Side-chain changes in a minibinder against an Enterobacteriaceae histidine kinase

An arginine stood at the edge of a patch of leucines and isoleucines on the target, a histidine kinase from Enterobacteriaceae (possibly a single domain of it). The site ran across two helices and into an acidic C-terminal loop, and the starting design was a helical minibinder of 86 residues.

Target sequence: MTTITLVNEKNSTGNPFSAHMLCEQRAIQEITYELLQSQQHVSNKDIIAKLIEKLETEKDVVQLDIYRNTLEAVLFQTPDDI

Starting binder: SDLDELLDLIEEFIDELYNDGNDEVADLVKDILEEEKKKAKKAKSKKAKKKLRKRIILKIIRIVVYPFTKLSSPAKKPFKEIIKFL

Modelled complex:
Amino acid sequence: MTTITLVNEKNSTGNPFSAHMLCEQRAIQEITYELLQSQQHVSNKDIIAKLIEKLETEKDVVQLDIYRNTLEAVLFQTPDDI
Amino acid sequence: SDLDELLDLIEEFIDELYNDGNDEVADLVKDILEEEKKKAKKAKSKKAKKKLRKRIILKIIRIVVYPFTKLSSPAKKPFKEIIKFL
């Protein structure tokens, strides 16, 4: 029996959303870290405002798409009532 | 009031979106504004007005997320003022 190494099993999470969101998670972490340099607490409102700033100044198309997806994810998690 | 000031900024934003030729985005924001104006007439407490402001702003952000980079500087300006009310 020939065994081909199943790279998918080692590298696959089985969850395409998880793999799709890794760059967005990193963006949130970077933005959160940046905000903590000047404030004690970070809210989703703070992250939203920072993402909009990033959208305005970023020129790289791939990075812009990451920020847009990040903003959508944060908006999905942000209740109207906070 | 802050709610009235926000509604005026949204009107300005809609005008600038039409000036940009972003008619589809402008129509969506306009629909939100008209719907939320009806609720604004009913919002009597400071708490209700604050809740309504946040709701309106979040809905507008969701519409603008992807077209934002194509907006002109005149259209971005009122949008950035709207965000300050969040």

Every structure and effect reported here was computed rather than measured. The binder lay against the target with its third and fourth helices. Each mutant was made from, and compared with, the best design so far, called the parent, and its changes were discarded unless it became the new parent.

The first mutant carried L58->S, replacing a third-helix leucine that rested on target T78. With serine present, the binder's predicted hold stayed about the same. S58 only grazed target L75, while binder V65 gained a backbone hydrogen bond to target R68. The contact with T78 thus appeared dispensable.

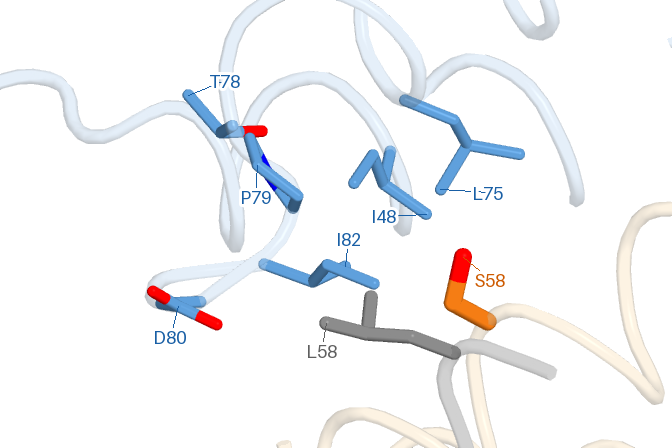
L58->S is shown with the old side chain in gray, the new one in orange and target residues, including L75 and T78, in blue. These views use one predicted model apiece and draw its polar contacts as dashes; some don't hold up in repeat predictions, and the text doesn't count them.

The next mutant combined K51->E, R62->M, Y66->I and F79->Y. K51 had no steady partner, R62 lay against target L75, Y66 touched target R68, N69 and E72, and F79 met target I52. Compared with the parent, this set was predicted to reduce affinity sharply. No reliable binding arrangement emerged, so the loss could not be traced to any one change.

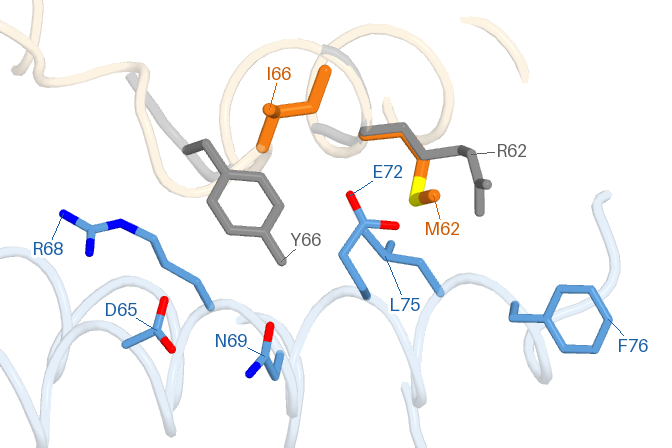
R62->M and Y66->I are overlaid on the parent's pose, near target R68, N69, E72 and L75.

K54->D reversed the charge of a third-helix lysine that lay against the similarly charged target K45. Following this change, the binder was expected to bind about as tightly as the parent. D54 formed a salt bridge with K45, but binder V65 lost its packing against target R68. An exposed ion pair may have gained little over contact with water.

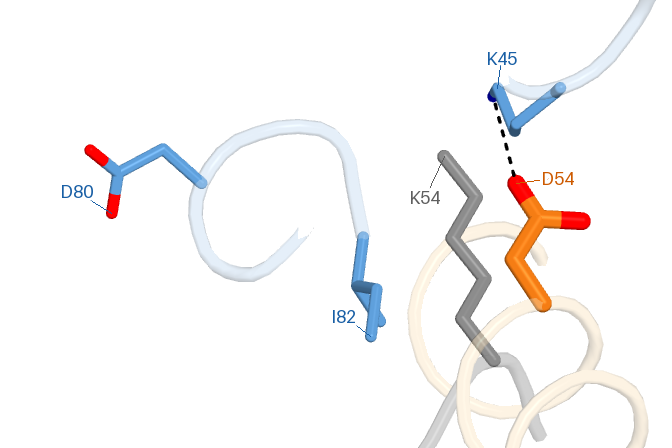
K54->D is shown with target K45, D80 and I82.

R62->H and T69->E together replaced the arginine lying on target L75 and a threonine hydrogen-bonded to target R68. Introducing the pair greatly decreased predicted affinity. The mutant could not be placed on the target with confidence, leaving no evidence that the glutamate paired with R68 and no way to separate the two changes.

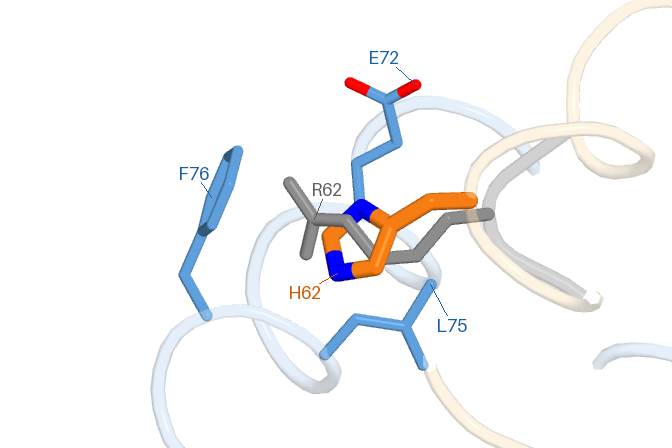
R62->H is shown with target E72, L75 and F76.

Y66->R replaced a third-helix tyrosine that leaned on target R68 and E72 and hydrogen-bonded to N69. Given this change, the mutant was expected to far surpass the parent in binding, and it became the new parent. R66 kept the R68 contact and the N69 hydrogen bond while adding salt bridges to target D65 and E72. Pairing with these acids probably outweighed the repulsion from R68.

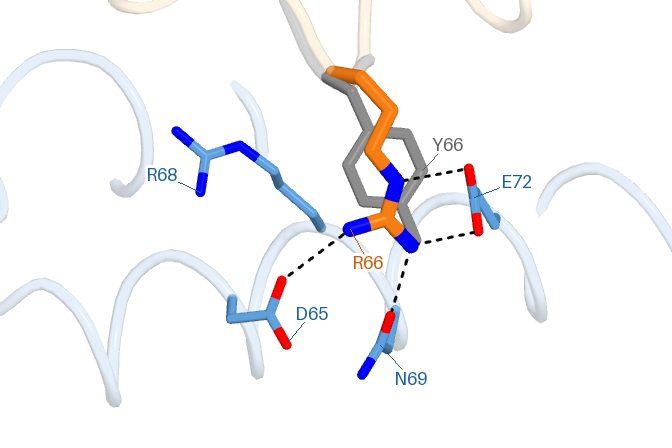
Y66->R is shown among target D65, R68, N69 and E72.

K51->Q and L86->D altered a lysine that brushed target I82 and the terminal leucine, which sat against target K45 and I48. This form of the binder was predicted to grip far less tightly, and it had no dependable bound position. Putting a charge beside nonpolar I48 was a plausible cause, although L86->D was not tested alone.

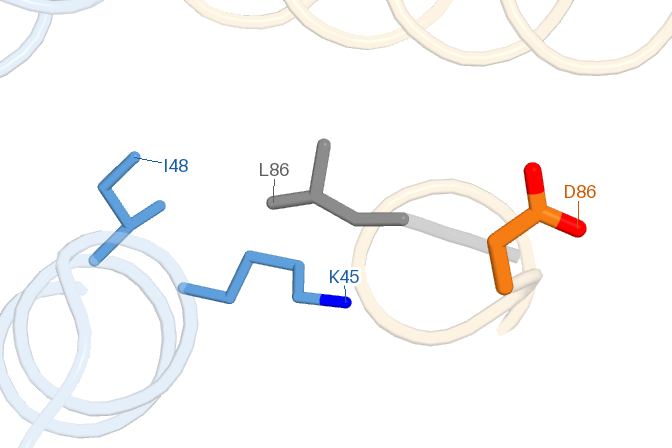
L86->D is overlaid on the parent's pose beside target K45 and I48.

Another mutant carried K54->R, L58->K, R66->K and F68->I. In the parent, K54 had no steady contact, L58 touched target T78, R66 bridged target D65 and E72, and F68 covered target L55 and E56. With all four present, the modelled hold loosened. R54 and K58 hydrogen-bonded to the target backbone, K58 paired with target D80, and I68 kept the phenylalanine's partners. However, K66 made no steady contact, and binder T69 lost its hydrogen bond to target R68. These losses may have outweighed the gains along the loop.

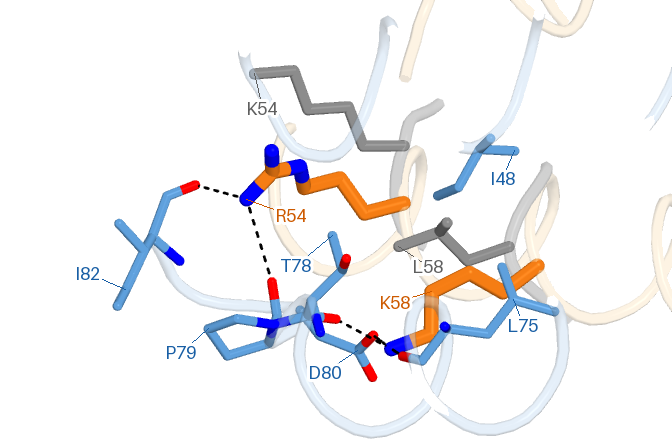
L58->K and K54->R are shown with target L75, T78, P79 and D80.

R55->Y, R66->K, F68->Y and I83->V came next. R55 skimmed target D80, D81 and I82, R66 and F68 had the partners just described, and I83 rested on target I52. Relative to the parent, the combination was predicted to weaken binding greatly. Y55 met target I82, Y68 hydrogen-bonded to target E56, and V83 touched target A49 and I52, but K66 scarcely reached target R68 and E72. Lysine again failed to reproduce the arginine's salt bridges, a likely though not isolated cause.

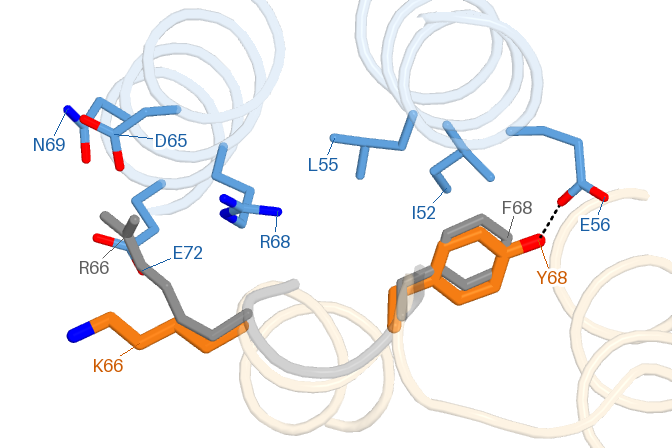
F68->Y and R66->K are shown with target I52, L55, E56, R68 and E72.

I56->L and I61->A changed two third-helix isoleucines, the first without steady target contact and the second lying against target I52, L71 and L75. Following these changes, the binder was predicted to bind more tightly, and both were carried forward. L56 still had no steady partner, and A61 touched only L75. Elsewhere, binder R62, V65 and K80 gained contacts with target F76, L75 and I52, respectively, while V65 left target R68 and binder F79 left I52. The small alanine may have let the helices settle differently, though a contribution from L56 could not be excluded.

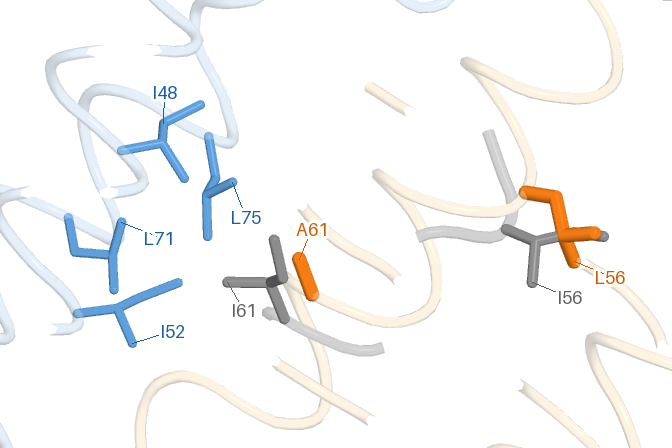
I61->A and I56->L are shown with target I48, I52, L71 and L75.

I32->V, in the second helix, was combined with K51->R, K54->R and K59->R in the third. I32 and K59 had no steady contacts, K51 grazed target I82, and K54 grazed target T78 and P79. Introducing the four increased computed affinity, and this mutant became the parent. R51 lay against target D81 and I82, R54 hydrogen-bonded to the backbone of target P79, and R59 brushed target D80. V32 had no steady partner, and binder F79 regained target I52. The broad guanidinium groups plausibly suited the acidic loop, but no single change could be credited.

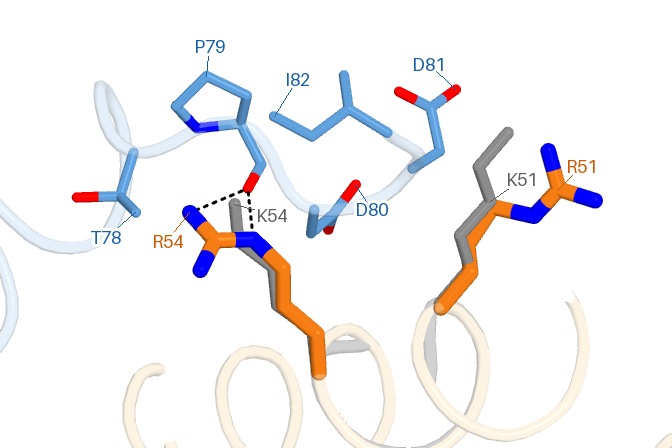
K54->R and K51->R are shown along target T78, P79, D80, D81 and I82.

K76->R replaced a fourth-helix lysine that only just reached target E56. Given this change, the mutant was expected to roughly equal the parent in binding. R76 lay against E56 and formed a salt bridge, which perhaps added little because binder K80 already paired with that glutamate.

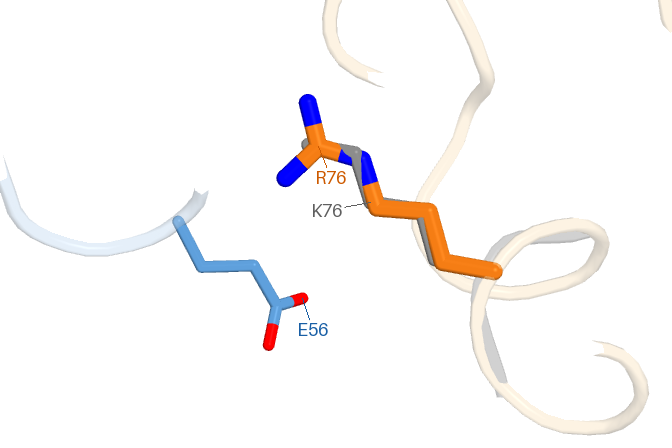
K76->R is shown beside target E56.

V65->A shortened a third-helix valine nestled against target L71, E72 and L75. The alanine form was predicted to grip about as tightly as the parent. A65 kept only L71, and two contacts with the target's loop were lost. Binder R66 possibly compensated by adding a backbone hydrogen bond to target R68 and packing against E72.

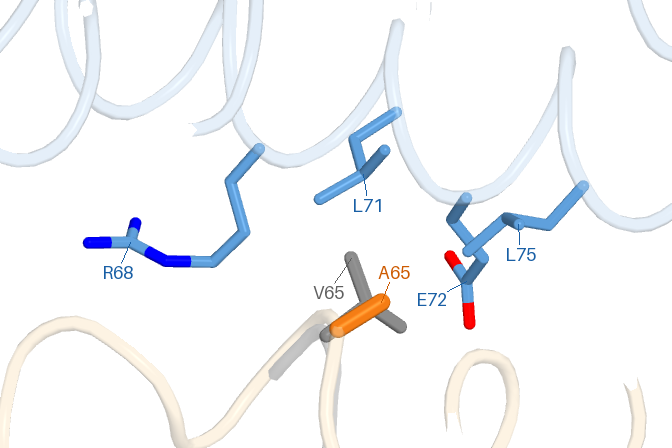
V65->A is shown with target R68, L71, E72 and L75.

R66->H replaced the arginine that, in this parent, leaned on target R68, hydrogen-bonded to N69 and formed a salt bridge with E72. With histidine in place, the predicted hold loosened greatly. H66 still touched R68 and hydrogen-bonded to E72, but the salt bridge and the N69 bond were gone. Being shorter and mostly uncharged, histidine probably could not serve both partners.

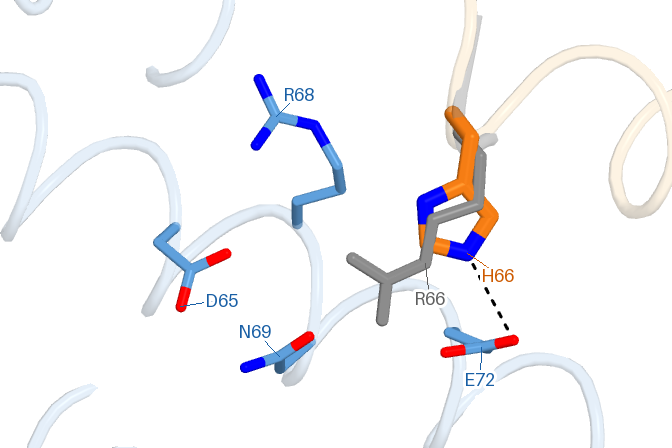
R66->H is shown among target D65, R68, N69 and E72.

R55->L replaced a third-helix arginine that rested on target D80. Compared with the parent, the change was predicted to reduce affinity. The leucine still touched D80, but binder L58 and R62 no longer packed against it, and binder R54 lost its hydrogen bond to target P79. The arginine's charge may have helped keep the acidic loop close to these neighbors.

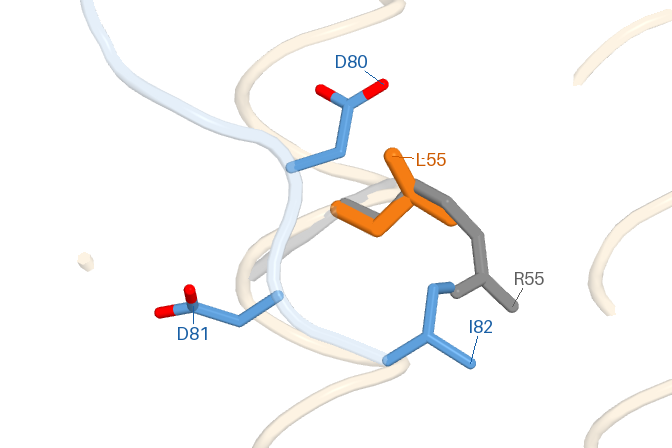
R55->L is shown with target D80, D81 and I82.

R62->L removed an arginine that hydrogen-bonded to the backbone of target L75 and T78, lay against L75, F76 and D80, and formed a salt bridge with D80. Following the change, the binder was expected to bind about as tightly as before. L62 kept only the packing with L75 and F76, while binder R51 and R54 gained contact with D80. Nonpolar contact apparently sufficed here when other arginines could reach the loop.

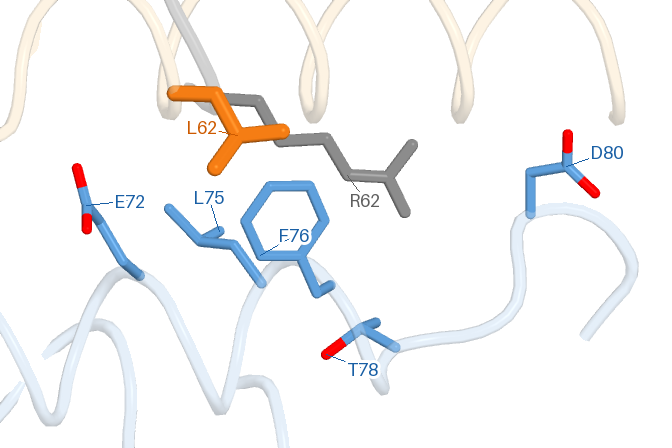
R62->L is shown with target L75, F76, T78 and D80.

A61->V enlarged the alanine facing target L75. Introducing valine decreased predicted affinity. V61 still touched L75, but binder V65 shifted from L75 to target R68, and binder K80 and I83 both lost target I52, although I83 and binder L86 gained target A49 and I48, respectively. A branched side chain seemed to disturb the seating of the helices, consistent with the earlier gain when isoleucine was removed here.

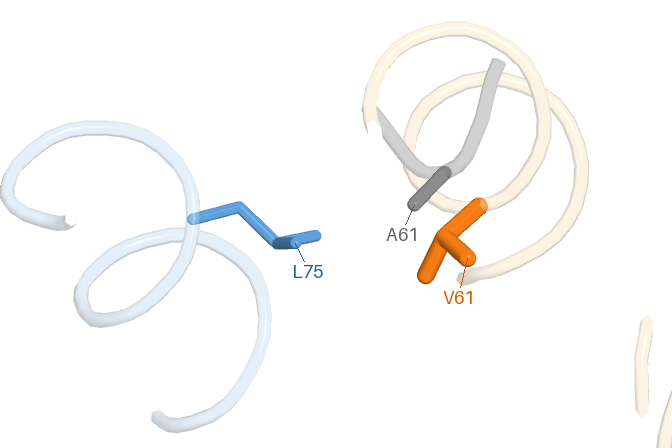
A61->V is shown against target L75.

V65->A and K76->R were then combined, altering the valine on target L71, E72 and L75 and the lysine near target E56. Given both, the mutant was expected to bind about as well as the parent. A65 retained L71 and E72, and R76 again formed a salt bridge with E56. Two individually neutral changes showed no sign of reinforcing each other.

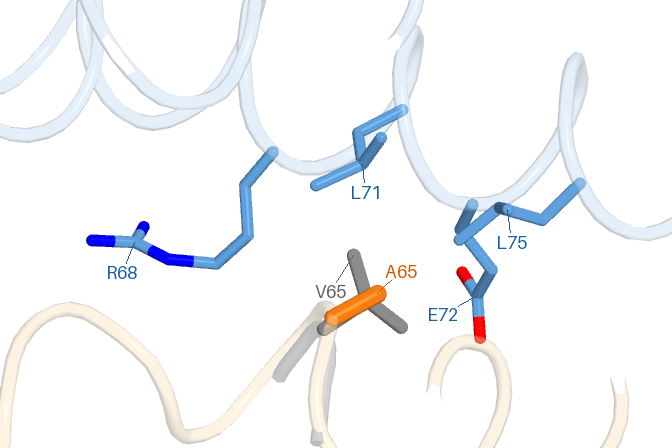
V65->A, in the double mutant, is shown with target R68, L71, E72 and L75.

R51->N, V65->Y, F79->W and K84->R were made together. R51 lay on target D81 and I82, V65 on target L71, E72 and L75, and F79 on target I52, while K84 made a backbone hydrogen bond to target K45. This form was predicted to grip far less tightly, and no trustworthy complex was obtained. The larger rings may have crowded the nonpolar patch, but there were no contacts to confirm it.

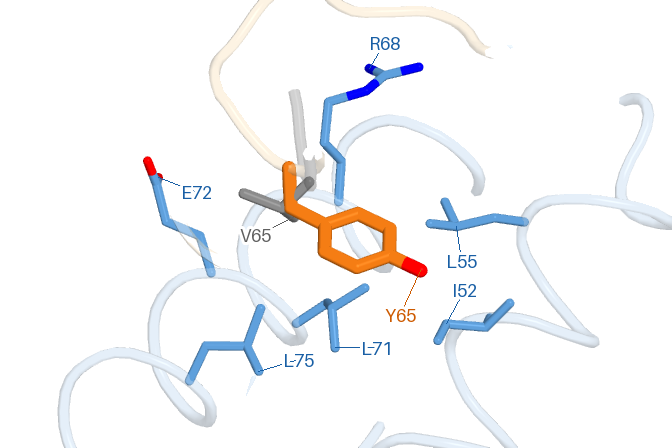
V65->Y is overlaid on the parent's pose, near target R68, L71, E72 and L75.

The best design overall carried I32->V, K51->R, K54->R, I56->L, K59->R, I61->A and Y66->R. It was predicted to bind far better than the starting design, and its interface was modelled with confidence.

Final binder: SDLDELLDLIEEFIDELYNDGNDEVADLVKDVLEEEKKKAKKAKSKKAKKRLRRRLILRIARIVVRPFTKLSSPAKKPFKEIIKFL

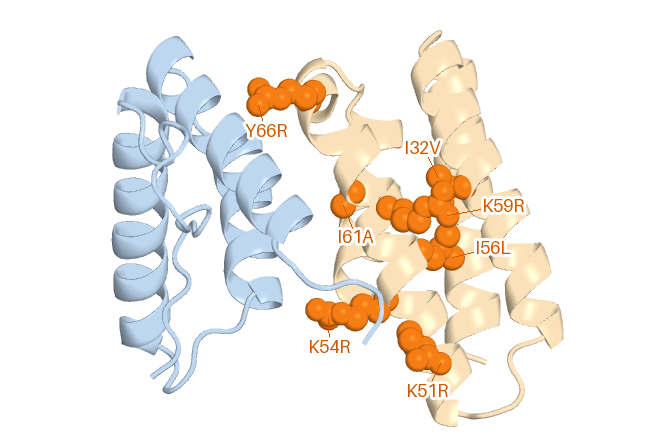
The final complex is shown with the target in pale blue, the binder in pale orange and the side chains that differ from the start as orange spheres.

The predictions most clearly favored arginine at binder position 66, where a long, positive side chain could reach target N69 and E72 despite neighboring R68. Tyrosine and histidine were much poorer, and lysine, tried only alongside other changes, lost those contacts. Toward the target's acidic loop, from T78 to I82, they favored arginine at binder position 55 and, as part of a group of changes, at 51 and 54. Position 62 accepted either arginine or leucine against target L75 and F76.

Over the target's nonpolar patch, the predictions favored alanine at binder position 61 and valine or alanine at 65. Binder F68, F79 and I83 covered target I48, I52 and L55 between them, flanked by binder T69, K80 and L86 on target R68, E56 and K45, respectively, though none of these was changed alone. The predictions argued against valine at 61 and leucine at 55 and, less certainly, against larger rings at 65 and 79 or acidic residues at 69 and 86. Extra salt bridges to target K45 or E56 brought no predicted gain.